# Reading a TsaE binding site through successive antibody variants

An exposed phenylalanine on a loop is the most distinctive feature of this site, flanked by other loop residues, a strand carrying a lysine, and a helix. The target was TsaE, a tRNA threonylcarbamoyladenosine biosynthesis protein from the Patescibacteria group. The binder was an antibody Fv, a paired VH and VL.

Target sequence: MKKILNSPIETEEFGWEFAQTLKTRQDTATIVALEGNLGSGKTTFVQAVAKALGVKEHLTSPTFVIMKPYELHDQLFKRLIHVDAYRLKHGEELTRLAWPRYANDPGNIIFIEWPEHVADILPADAKKIALTFIDEHTRGIEL

Starting binder, the first baseline: VH: QVQLVQSGAEVKKPGSSVKVSCKASGGTSDNYAFSWVRQAPGQGLEWMGGILVVLDIKNYAQKFQGRVTITADESTSTAYMELSSLRSEDTAVYYCARNKEFENYFAFWGQGTLVTVSS VL: DIQMTQSPSSLSASVGDRVTITCRASQSIDGDLNWYQQKPGKAPKLLIYAASNLYSGVPSRFSGSGSGTDFTLTISSLQPEDFATYYCQQHKRLPLTFGQGTKVEIK

Modelled complex:
């Protein structure tokens, strides 16, 4: 599916719609791999989904700390994990950040920016979302 | 509660190096980042660089690239900052700061170390 | 690097006044902004994180707002202990950068 998001409101609406499509897995976390260059709206999309899942605080880029969990209440998932793999070179580095604990918990939904840097540890059936910069107010999103 | 204790004040000559230590106590170091922030007399705060300890990933502000080295010793819960080729404008208070685990803010700060560079 | 510019560089106000300090980023940082307070001779102290979240133990007279490039720290009713220098700091991208500071003096 391809869609054009022409405003922050459309991004929030799409984030809510995407959240409604999510289902837990039997034994492992739900993993969403976000592809796209800097400025393509990856973090903004995670913010929109997090808002739909009831995260009250403004979700911020993990940046220096690489990984940030958010506790969820009264939701399909127990926890949202936001990962920024930009500075990583291998999936082994995520293992040292306790990735297996998060990835093997079906209560978790995990969003990974720059998934290509850790592709070696991502499951083949991870959900892939590609975002593209179109202009200052407009982004493309492809599922 | 995490506490950060830094090494004592130093007086250095131009051209020399200084190594400041920052020992953490009262917590764990998993997924922690140490940063070094300096403040010259009457001036603002300036981030020099930091280290994500568990991965040994280091980043430096470009102004200090080539002169600063940041390291950590996980066994002693101690971070270090070494600044070489000192000049008078390096006279400052040097703070270590630490993120609360998983957070992108400096919740914990050392007491500061005055480094005076004088001829 | 992302440059952070604070306004004003200093101000004087009376106890009870509403004080507003602004911080502008040279490019969008979304909500990746922290505010610190520093008193003379002391290390900085976190006040606000993620643009608007009050850190634990910080008095409710402090608040933060903004997103994108323009941010504001507000002290709703200035107290004598609020005499300090205030710094904004972005964490959208490395290197981490601070604003130049705003000194608040109490008349």
């Amino acid at each position: 599916m391809k869609k054009i998001l022409n405003s922050p409101i459309e991004t929030e609406e799409f984030g809510w719609e995407f959240a409604q499509t999510l289902k837990t897995r039997q034994d492992t976390a739900t993993i969403v791999a976000l592809e796209g260059n800097l400025g393509s709206g990856k973090t903004t999309f995670v913010q929109a989904v997090a808002k739909a899942l009831g995260v009250k605080e403004h979700l911020t880029s993990p940046t220096f700390v690489i990984m940030k969990p958010y506790e969820l209440h009264d939701q399909l998932f127990k926890r949202l994990i936001h990962v920024d793999a930009y500075r990583l070179k291998h999936g082994e580095e995520l293992t040292r950040l306790a990735w297996p604990r998060y990835a093997n918990d079906p209560g978790n939904i995990i969003f990974i920016e720059w998934p290509e840097h850790v592709a070696d540890i991502l499951p083949a059936d991870a959900k892939k979302i590609a975002l593209t910069f179109i202009d200052e107010h407009t982004r493309g999103i492809e599922l | 509660q995490v506490q950060l204790v830094q090494s004592g004040a130093e007086v250095k000559k131009p051209g020399s190096s200084v190594k400041v230590s920052c020992k953490a106590s009262g917590g764990t170091s998993d997924n922690y980042a140490f940063s070094w922030v300096r403040q010259a007399p009457g001036q603002g705060l300036e981030w020099m660089g930091g280290i994500l300890v568990v991965l040994d990933i280091k980043n430096y502000a470009q102004k200090f690239q080539g002169r600063v080295t940041i390291t950590a010793d996980e066994s002693t819960s101690t971070a270090y900052m070494e600044l070489s080729s000192l000049r008078s404008e390096d006279t400052a208070v040097y703070y270590c700061a630490r993120n609360k685990e998983f957070e992108n803010y400096f919740a914990f700060w050392g007491q500061g170390t005055l480094v005076t560079v004088s001829s | 690097d992302i440059q952070m510019t604070q306004s004003p560089s200093s101000l004087s106000a009376s106890v009870g006044d509403r004080v507003t300090i602004t911080c502008r980023a040279s490019q969008s940082i979304d909500g990746d902004l922290n505010w610190y307070q520093q008193k003379p001779g002391k290390a900085p102290k976190l006040l606000i994180y993620a643009a608007s979240n009050l850190y634990s133990g910080v008095p409710s007279r402090f608040s933060g707002s903004g997103s994108g490039t323009d941010f504001t720290l507000t002290i709703s009713s200035l107290q004598p202990e609020d005499f300090a220098t205030y710094y904004c700091q972005q964490h959208k991208r490395l290197p981490l950068t601070f604003g130049q500071g705003t000194k608040v003096e109490i008349k």

Numbering runs sequentially along each chain. Binder residues are marked VH or VL; residues without a chain label belong to the target.

The phenylalanine is F64. In the starting model, VH A33 touched it, VH E103 formed a salt bridge with K68, VH L55 covered E93, R96 and L97, and VL D32 and H91 held the T60–T63 loop. Structures and binding outcomes alike were computed by a model judging the interface, not measured.

Each mutant below carried two replacements into the current baseline. Try to guess each result from the replacements before reading on.

## 1. VH N104D and VL G31Y

The binder bearing VH N104D and VL G31Y was predicted to engage the target far more tightly than the baseline did. It became the new baseline.

VH N104, in CDR-H3, had hydrogen-bonded to the backbone of S61 and P62. D104's side chain bonded instead to the backbone of F64 and V65, still resting on P62 and V65. In CDR-L1, VL G31 had offered H58 only a backbone hydrogen bond, while Y31 laid a side chain against it. The tyrosine probably helped by adding aromatic surface, but the pair was not separated.

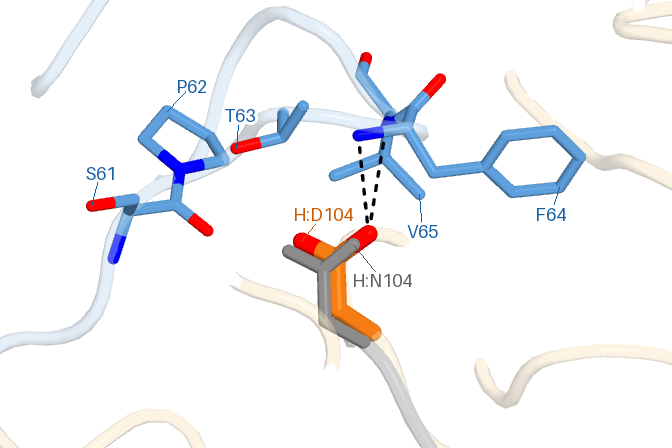
VH N104D near S61, P62, F64 and V65, with the old side chain gray, the new one orange and the target's residues blue. Dashes in these pictures mark polar contacts in a single prediction; a bond that most other predictions lack is treated as absent in the text.

## 2. VH N31T and VH G50R

Flagging VH N31T with VH G50R: probably looser than the baseline, which was kept.

In CDR-H1, VH N31 had rested on L97; T31 made no steady contact. In CDR-H2, VH G50 had only grazed F64, whereas R50 packed against it and hydrogen-bonded to its backbone. VH N59 lost its hydrogen bond to R87. A large charged side chain in place of glycine may have cost more than it gained, though the contacts do not show how.

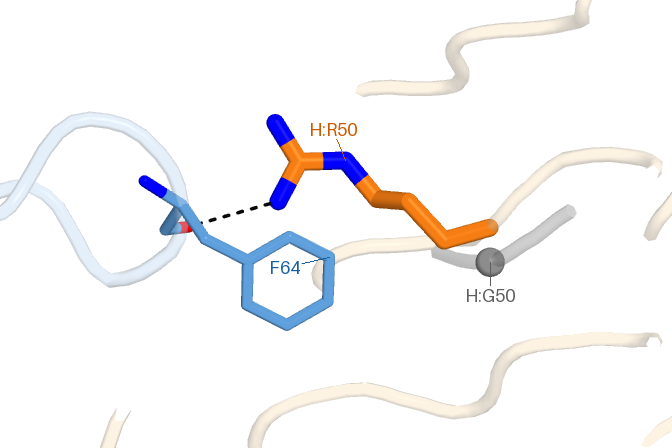
VH G50R beside F64.

## 3. VH E103I and VL S52Q

As far as binding the target went, VH E103I with VL S52Q was predicted to be strongly detrimental. The baseline stayed.

VH E103, in CDR-H3, had formed a salt bridge with K68. I103 merely grazed K68 and V65. In CDR-L2, VL Q52 gained a hydrogen bond to H58, which S52 had scarcely touched. The likely reason is charge: isoleucine has none to pair with the lysine.

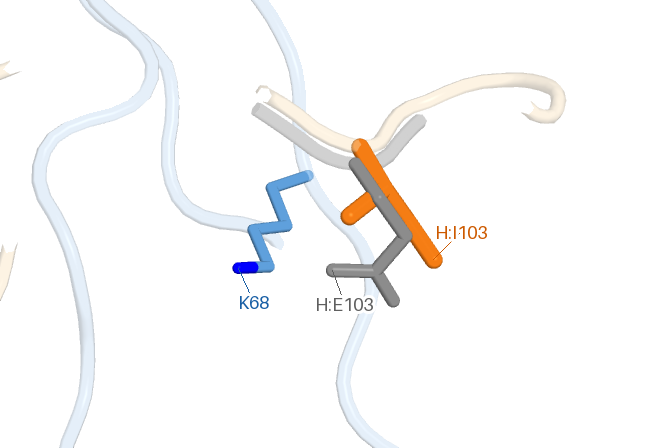
VH E103I beside K68.

## 4. VH A33Y and VL R93L

From what the model said, VH A33Y with VL R93L likely enhanced binding, and this mutant became the new baseline.

VH A33 and its replacement Y33, in CDR-H1, both packed against F64, but tyrosine probably offered it a broader, aromatic surface. In CDR-L3, VL R93 had made only slight contact with L38 and T63, and L93 kept just the touch on T63. Elsewhere, VH D104 now hydrogen-bonded to T60 and formed a salt bridge with K68, and VH N99 reached F64. VH N59 lost its bond to R87.

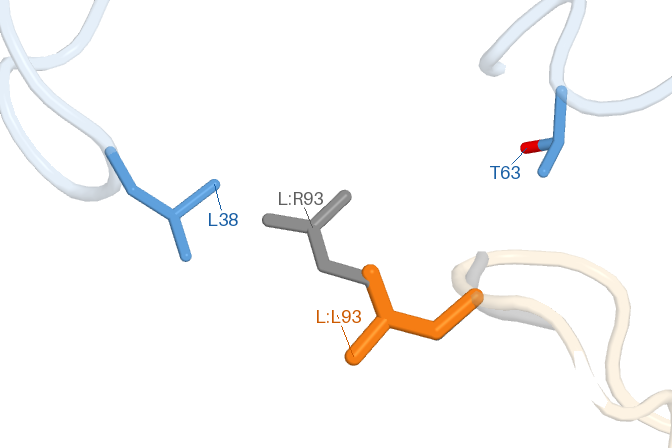
VL R93L near L38 and T63.

## 5. VH D104N and VL D30R

Relative to the baseline, VH D104N with VL D30R was predicted to make the interaction neither stronger nor weaker. The baseline stayed.

VH N104 gave up the salt bridge with K68 and the bond to T60. It kept a hydrogen bond to K68, added one to the backbone of P62, and packed on F64 and V65. In CDR-L1, VL R30 gained a hydrogen bond to the backbone of L59, while VL H91 lost its bond to the backbone of S61. New polar contacts may have offset the lost charge pairing.

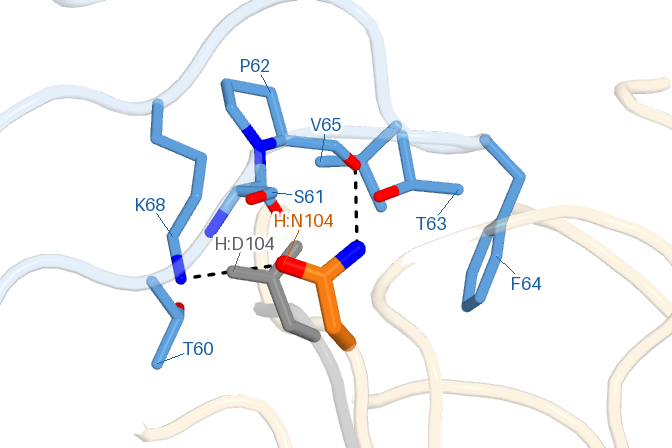
VH D104N among T60, P62, F64, V65 and K68.

## 6. VH V54D and VL S52Y

The binder bearing VH V54D and VL S52Y was predicted to engage the target less tightly than the baseline did, so the baseline stayed.

VH V54, in CDR-H2, had packed on R96; D54 only brushed L97 and formed no salt bridge. VL Y52 settled against H58, which S52 had scarcely touched, and VL K92 gained a hydrogen bond to S61. Aspartate was probably a poor substitute for valine's hydrophobic surface, a loss the light-chain gains did not repay.

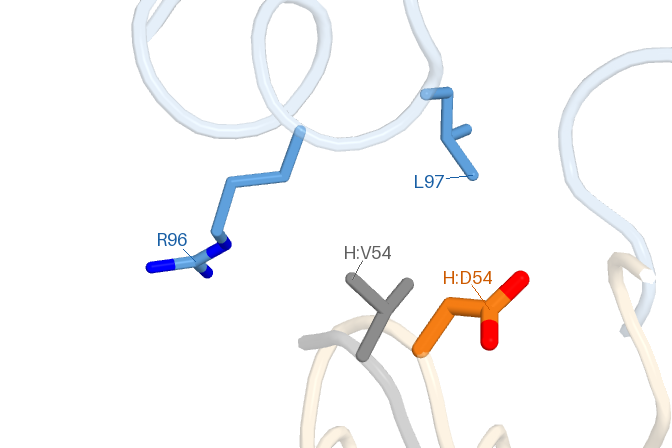
VH V54D near R96 and L97.

## 7. VH D104E and VL H91F

Flagging VH D104E with VL H91F: probably looser than the baseline, which was retained.

VH E104 kept the negative charge on a longer side chain, yet lost both T60 and K68. It packed along P62–V65 instead and hydrogen-bonded to the backbone of T63, F64 and V65. VL F91 still rested on T60 and kept its own backbone bond to T63, but lost the side-chain bond to the backbone of S61. Phenylalanine's side chain cannot hydrogen-bond, which may explain part of the decline.

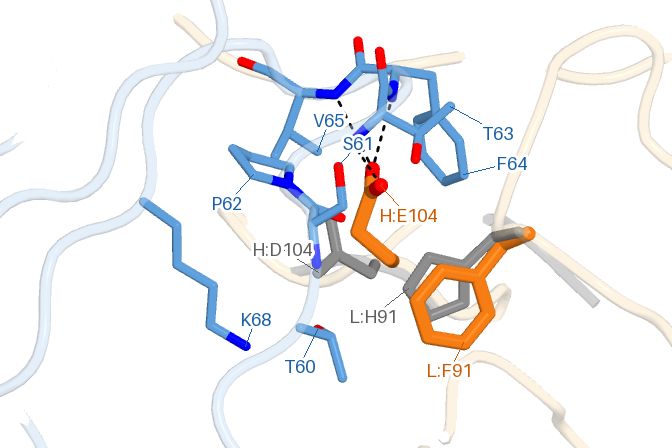
VH D104E and VL H91F around T60, S61, T63, F64 and K68.

## 8. VH F106V and VL L94D

As far as binding went, VH F106V with VL L94D was predicted to be strongly detrimental, and the baseline stayed.

VH F106, in CDR-H3, had packed on F64; V106 made no steady contact. VL L94 had covered T63 and R87, whereas D94 formed a salt bridge with R87. That gain came alongside the loss of VH D104's salt bridge with K68, and VH E103 lay near the like-charged E57. Valine's smaller, non-aromatic side chain was probably a poor partner for F64.

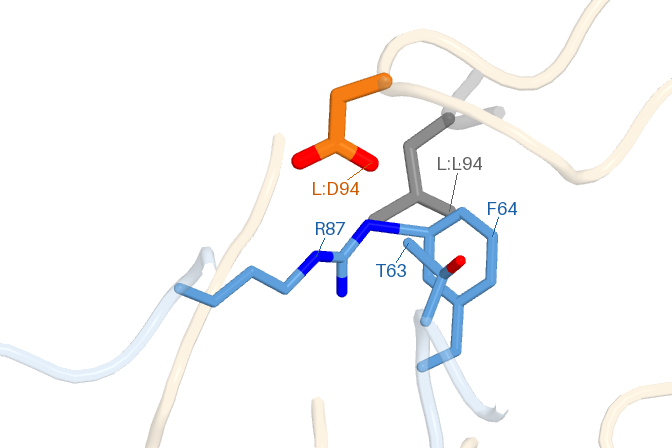
VL L94D near T63, F64 and R87.

## 9. VH I57Q and VH F102N

From what the model said, VH I57Q with VH F102N likely enhanced binding. This mutant became the new baseline.

VH I57, in CDR-H2, had only brushed R87, L88 and E93. Q57 hydrogen-bonded to the backbone of R87. In CDR-H3, both VH F102 and N102 packed against P69, and VH V54 now reached L97 as well. Glutamine's polar side chain probably helped by making a bond that isoleucine's could not, though the two replacements were not tested apart.

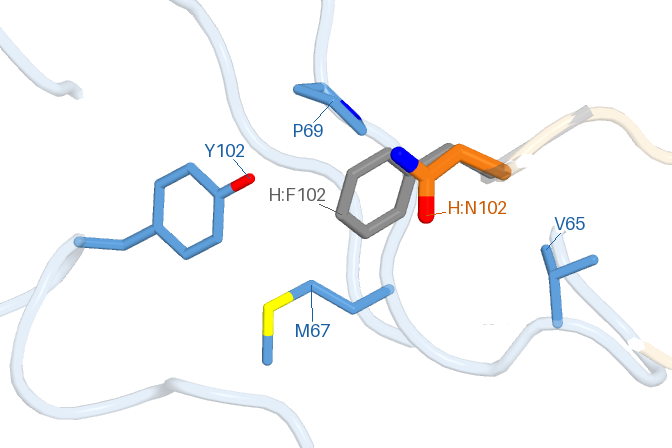
VH F102N near V65, M67, P69 and the target's Y102.

## 10. VL Y31G and VL L94Y

Relative to the baseline, VL Y31G with VL L94Y was predicted to make the interaction much weaker. The baseline stayed.

VL Y31 had covered Q47 and H58; G31 scarcely touched H58 and T60. VL Y94 kept the contact with R87 and added T63. Meanwhile VH D104 lost both T60 and K68, and VH V54 lost L97. Removing the tyrosine side chain probably hurt, but the effect of VL L94Y cannot be separated from it.

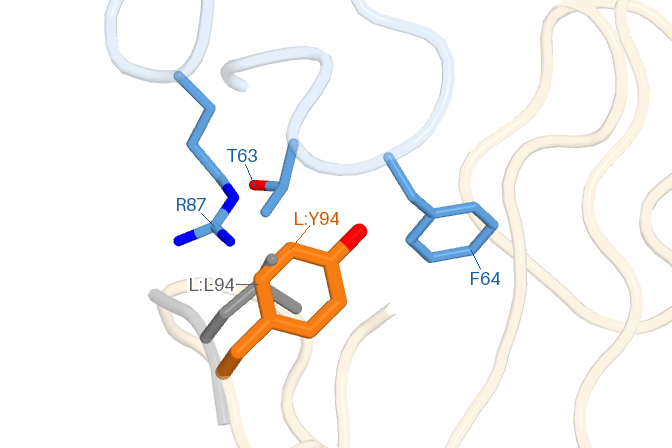
VL L94Y beside T63, F64 and R87.

## 11. VL Y31L and VL L93N

The binder bearing VL Y31L and VL L93N was predicted to engage the target less tightly than the baseline did. The baseline stayed.

VL L31 still packed on H58 but lost Q47. VL L93 and N93 both did little more than graze T63. VH D104 no longer packed on F64, nor VL D32 on T60. Leucine is hydrophobic but not aromatic, which may be why it fell short of tyrosine.

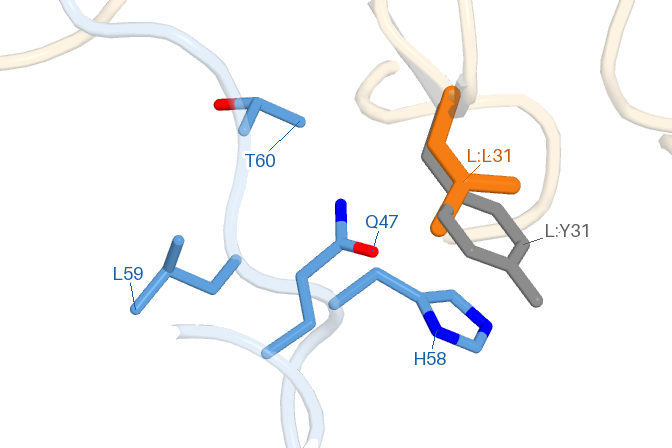
VL Y31L near Q47, H58 and T60.

## 12. VH D104N and VL Y31G

Flagging VH D104N with VL Y31G: probably looser than the baseline, which was kept.

VH N104 retained hydrogen bonds to T60 and K68 and added one to the backbone of P62, but without the salt bridge. VL G31 barely reached H58 or T60. VL H91 lost its bond to the backbone of S61, and VH N31 its contact with L97. The missing tyrosine side chain was a likely contributor, since asparagine at VH 104 had earlier come with no net change.

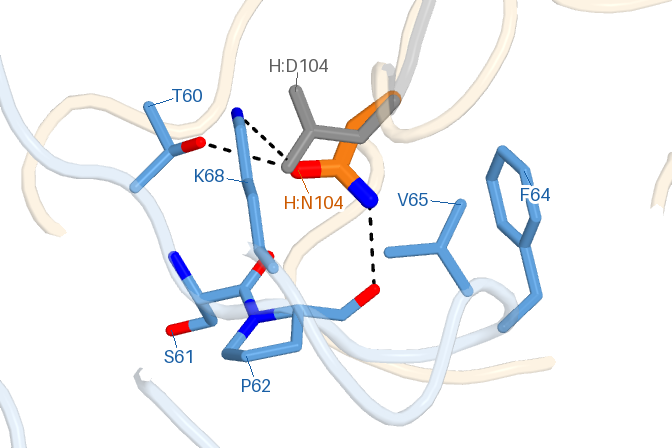
VH D104N among T60, P62, F64 and K68.

## 13. VH L55I and VL L93M

As far as binding went, VH L55I with VL L93M was predicted to be neutral, and the baseline stayed.

VH L55, in CDR-H2, had packed on E93, R96 and L97. I55 kept E93 and L97. VL M93, like L93, only grazed T63. VL L94 gained T63 while VH N31 lost L97. Isoleucine matches leucine in size and hydrophobicity, which probably explains the small effect.

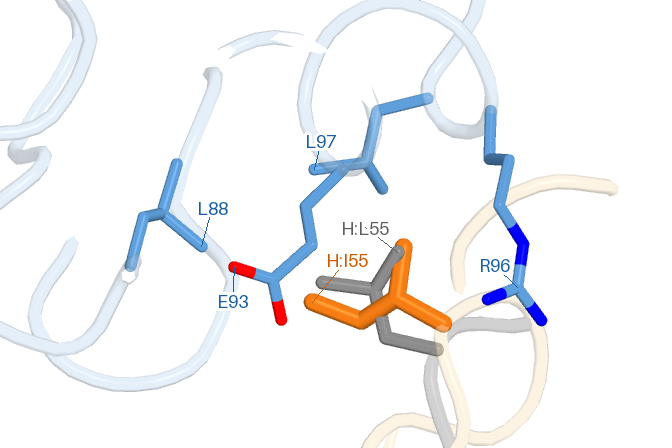
VH L55I near E93, R96 and L97.

## 14. VL A50L and VL L96F

From what the model said, VL A50L with VL L96F likely diminished binding greatly. The baseline stayed.

Locally, little changed. In CDR-L2, VL L50 only grazed E57, H58 and T60, much as A50 had touched the latter two. In CDR-L3, VL F96 packed on F64 as L96 had. Farther off, VH D104 lost T60 and K68, and VH E103 lay near E57. The added bulk may have disturbed the arrangement, but the contacts do not establish that.

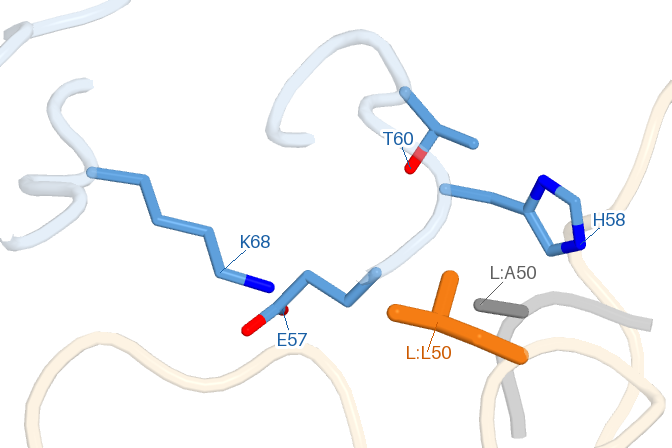
VL A50L near E57, H58 and T60.

## 15. VH N31R and VH N102D

Relative to the baseline, VH N31R with VH N102D was predicted to make the interaction neither stronger nor weaker. The baseline stayed.

VH N31 had hydrogen-bonded to the backbone of V65 and packed on L97. R31 bonded to the backbone of L97 instead, near the like-charged R101. VH D102 rested on P69 just as N102 had. The new bond may have been offset by the nearby positive charge.

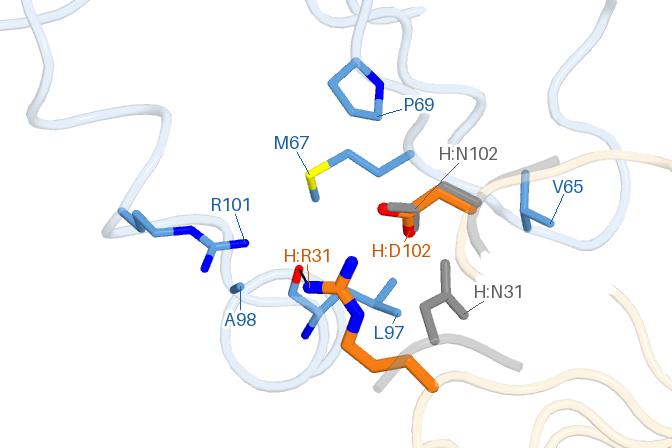
VH N31R and VH N102D near V65, P69, L97 and R101.

## 16. VL Y31L and VL H91Y

The binder bearing VL Y31L and VL H91Y was predicted to engage the target far less tightly than the baseline did, so the baseline stayed.

VL L31 again kept H58 but lost Q47. VL Y91 gained a hydrogen bond to T60 but lost the one to the backbone of S61. VH D104 shifted from T60 and K68 to the backbone of T63 and F64, and VH N99 lost F64. Losing tyrosine's aromatic surface at VL 31 probably contributed.

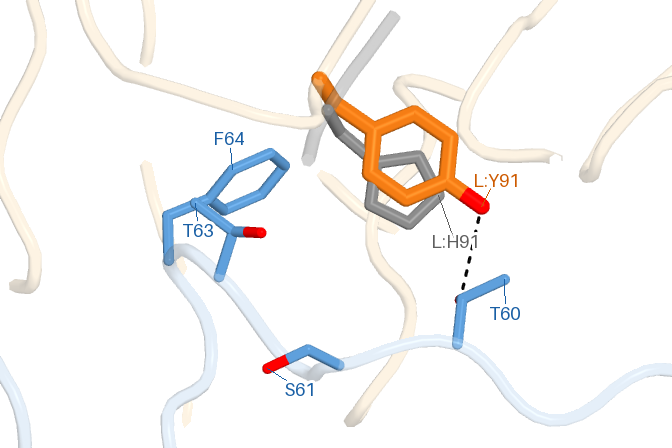
VL H91Y near T60, S61 and T63.

## The best design

The best design was the mutant from section 9, predicted to bind far more tightly than the start. It combined VH A33Y, I57Q, F102N and N104D with VL G31Y and R93L.

Final binder: VH: QVQLVQSGAEVKKPGSSVKVSCKASGGTSDNYYFSWVRQAPGQGLEWMGGILVVLDQKNYAQKFQGRVTITADESTSTAYMELSSLRSEDTAVYYCARNKENEDYFAFWGQGTLVTVSS VL: DIQMTQSPSSLSASVGDRVTITCRASQSIDYDLNWYQQKPGKAPKLLIYAASNLYSGVPSRFSGSGSGTDFTLTISSLQPEDFATYYCQQHKLLPLTFGQGTKVEIK

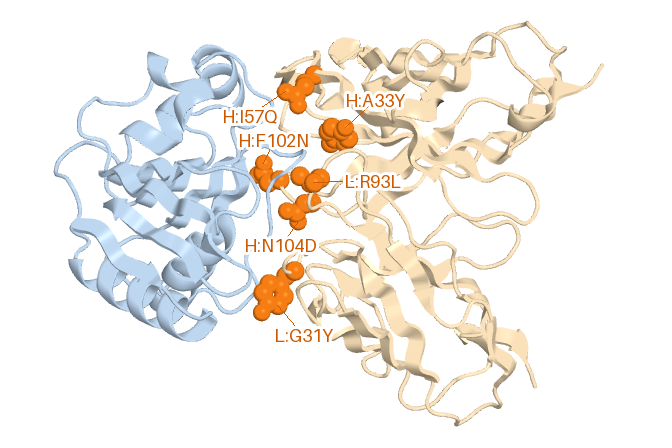
The whole final complex, with the target pale blue, the binder pale orange, and side chains that differ from the start as orange spheres.

## What this target wants from a binder

The predictions favored aromatic side chains around F64, with VH Y33 and F106 both resting on it. They also favored tyrosine at VL 31, against Q47 and H58: glycine and leucine there each appeared in two weaker mutants, always with a second replacement.

K68 called for negative charge. VH E103 and D104 both paired with it in the final model, and every mutant predicted to be far weaker than its baseline had lost one of those salt bridges. Asparagine at VH 104 was tolerated once, alongside VL D30R; the longer glutamate came with weaker predicted binding.

Near the helix, hydrophobic side chains suited VH 54 and 55, where isoleucine could stand in for leucine at 55. A polar side chain at VH 57 could reach the backbone of R87. At VL 91, histidine held the loop through S61 and T63, and neither phenylalanine nor tyrosine came with an improvement.

VH 102 accepted asparagine or aspartate, and VL 93 made little contact whether leucine or methionine. The choices to avoid are an uncharged residue at VH 103, aspartate at VH 54 and, more tentatively, added bulk at VL 50 and 96 or polar replacements at VL 94. Since replacements were made in pairs, these remain predicted preferences, not isolated effects.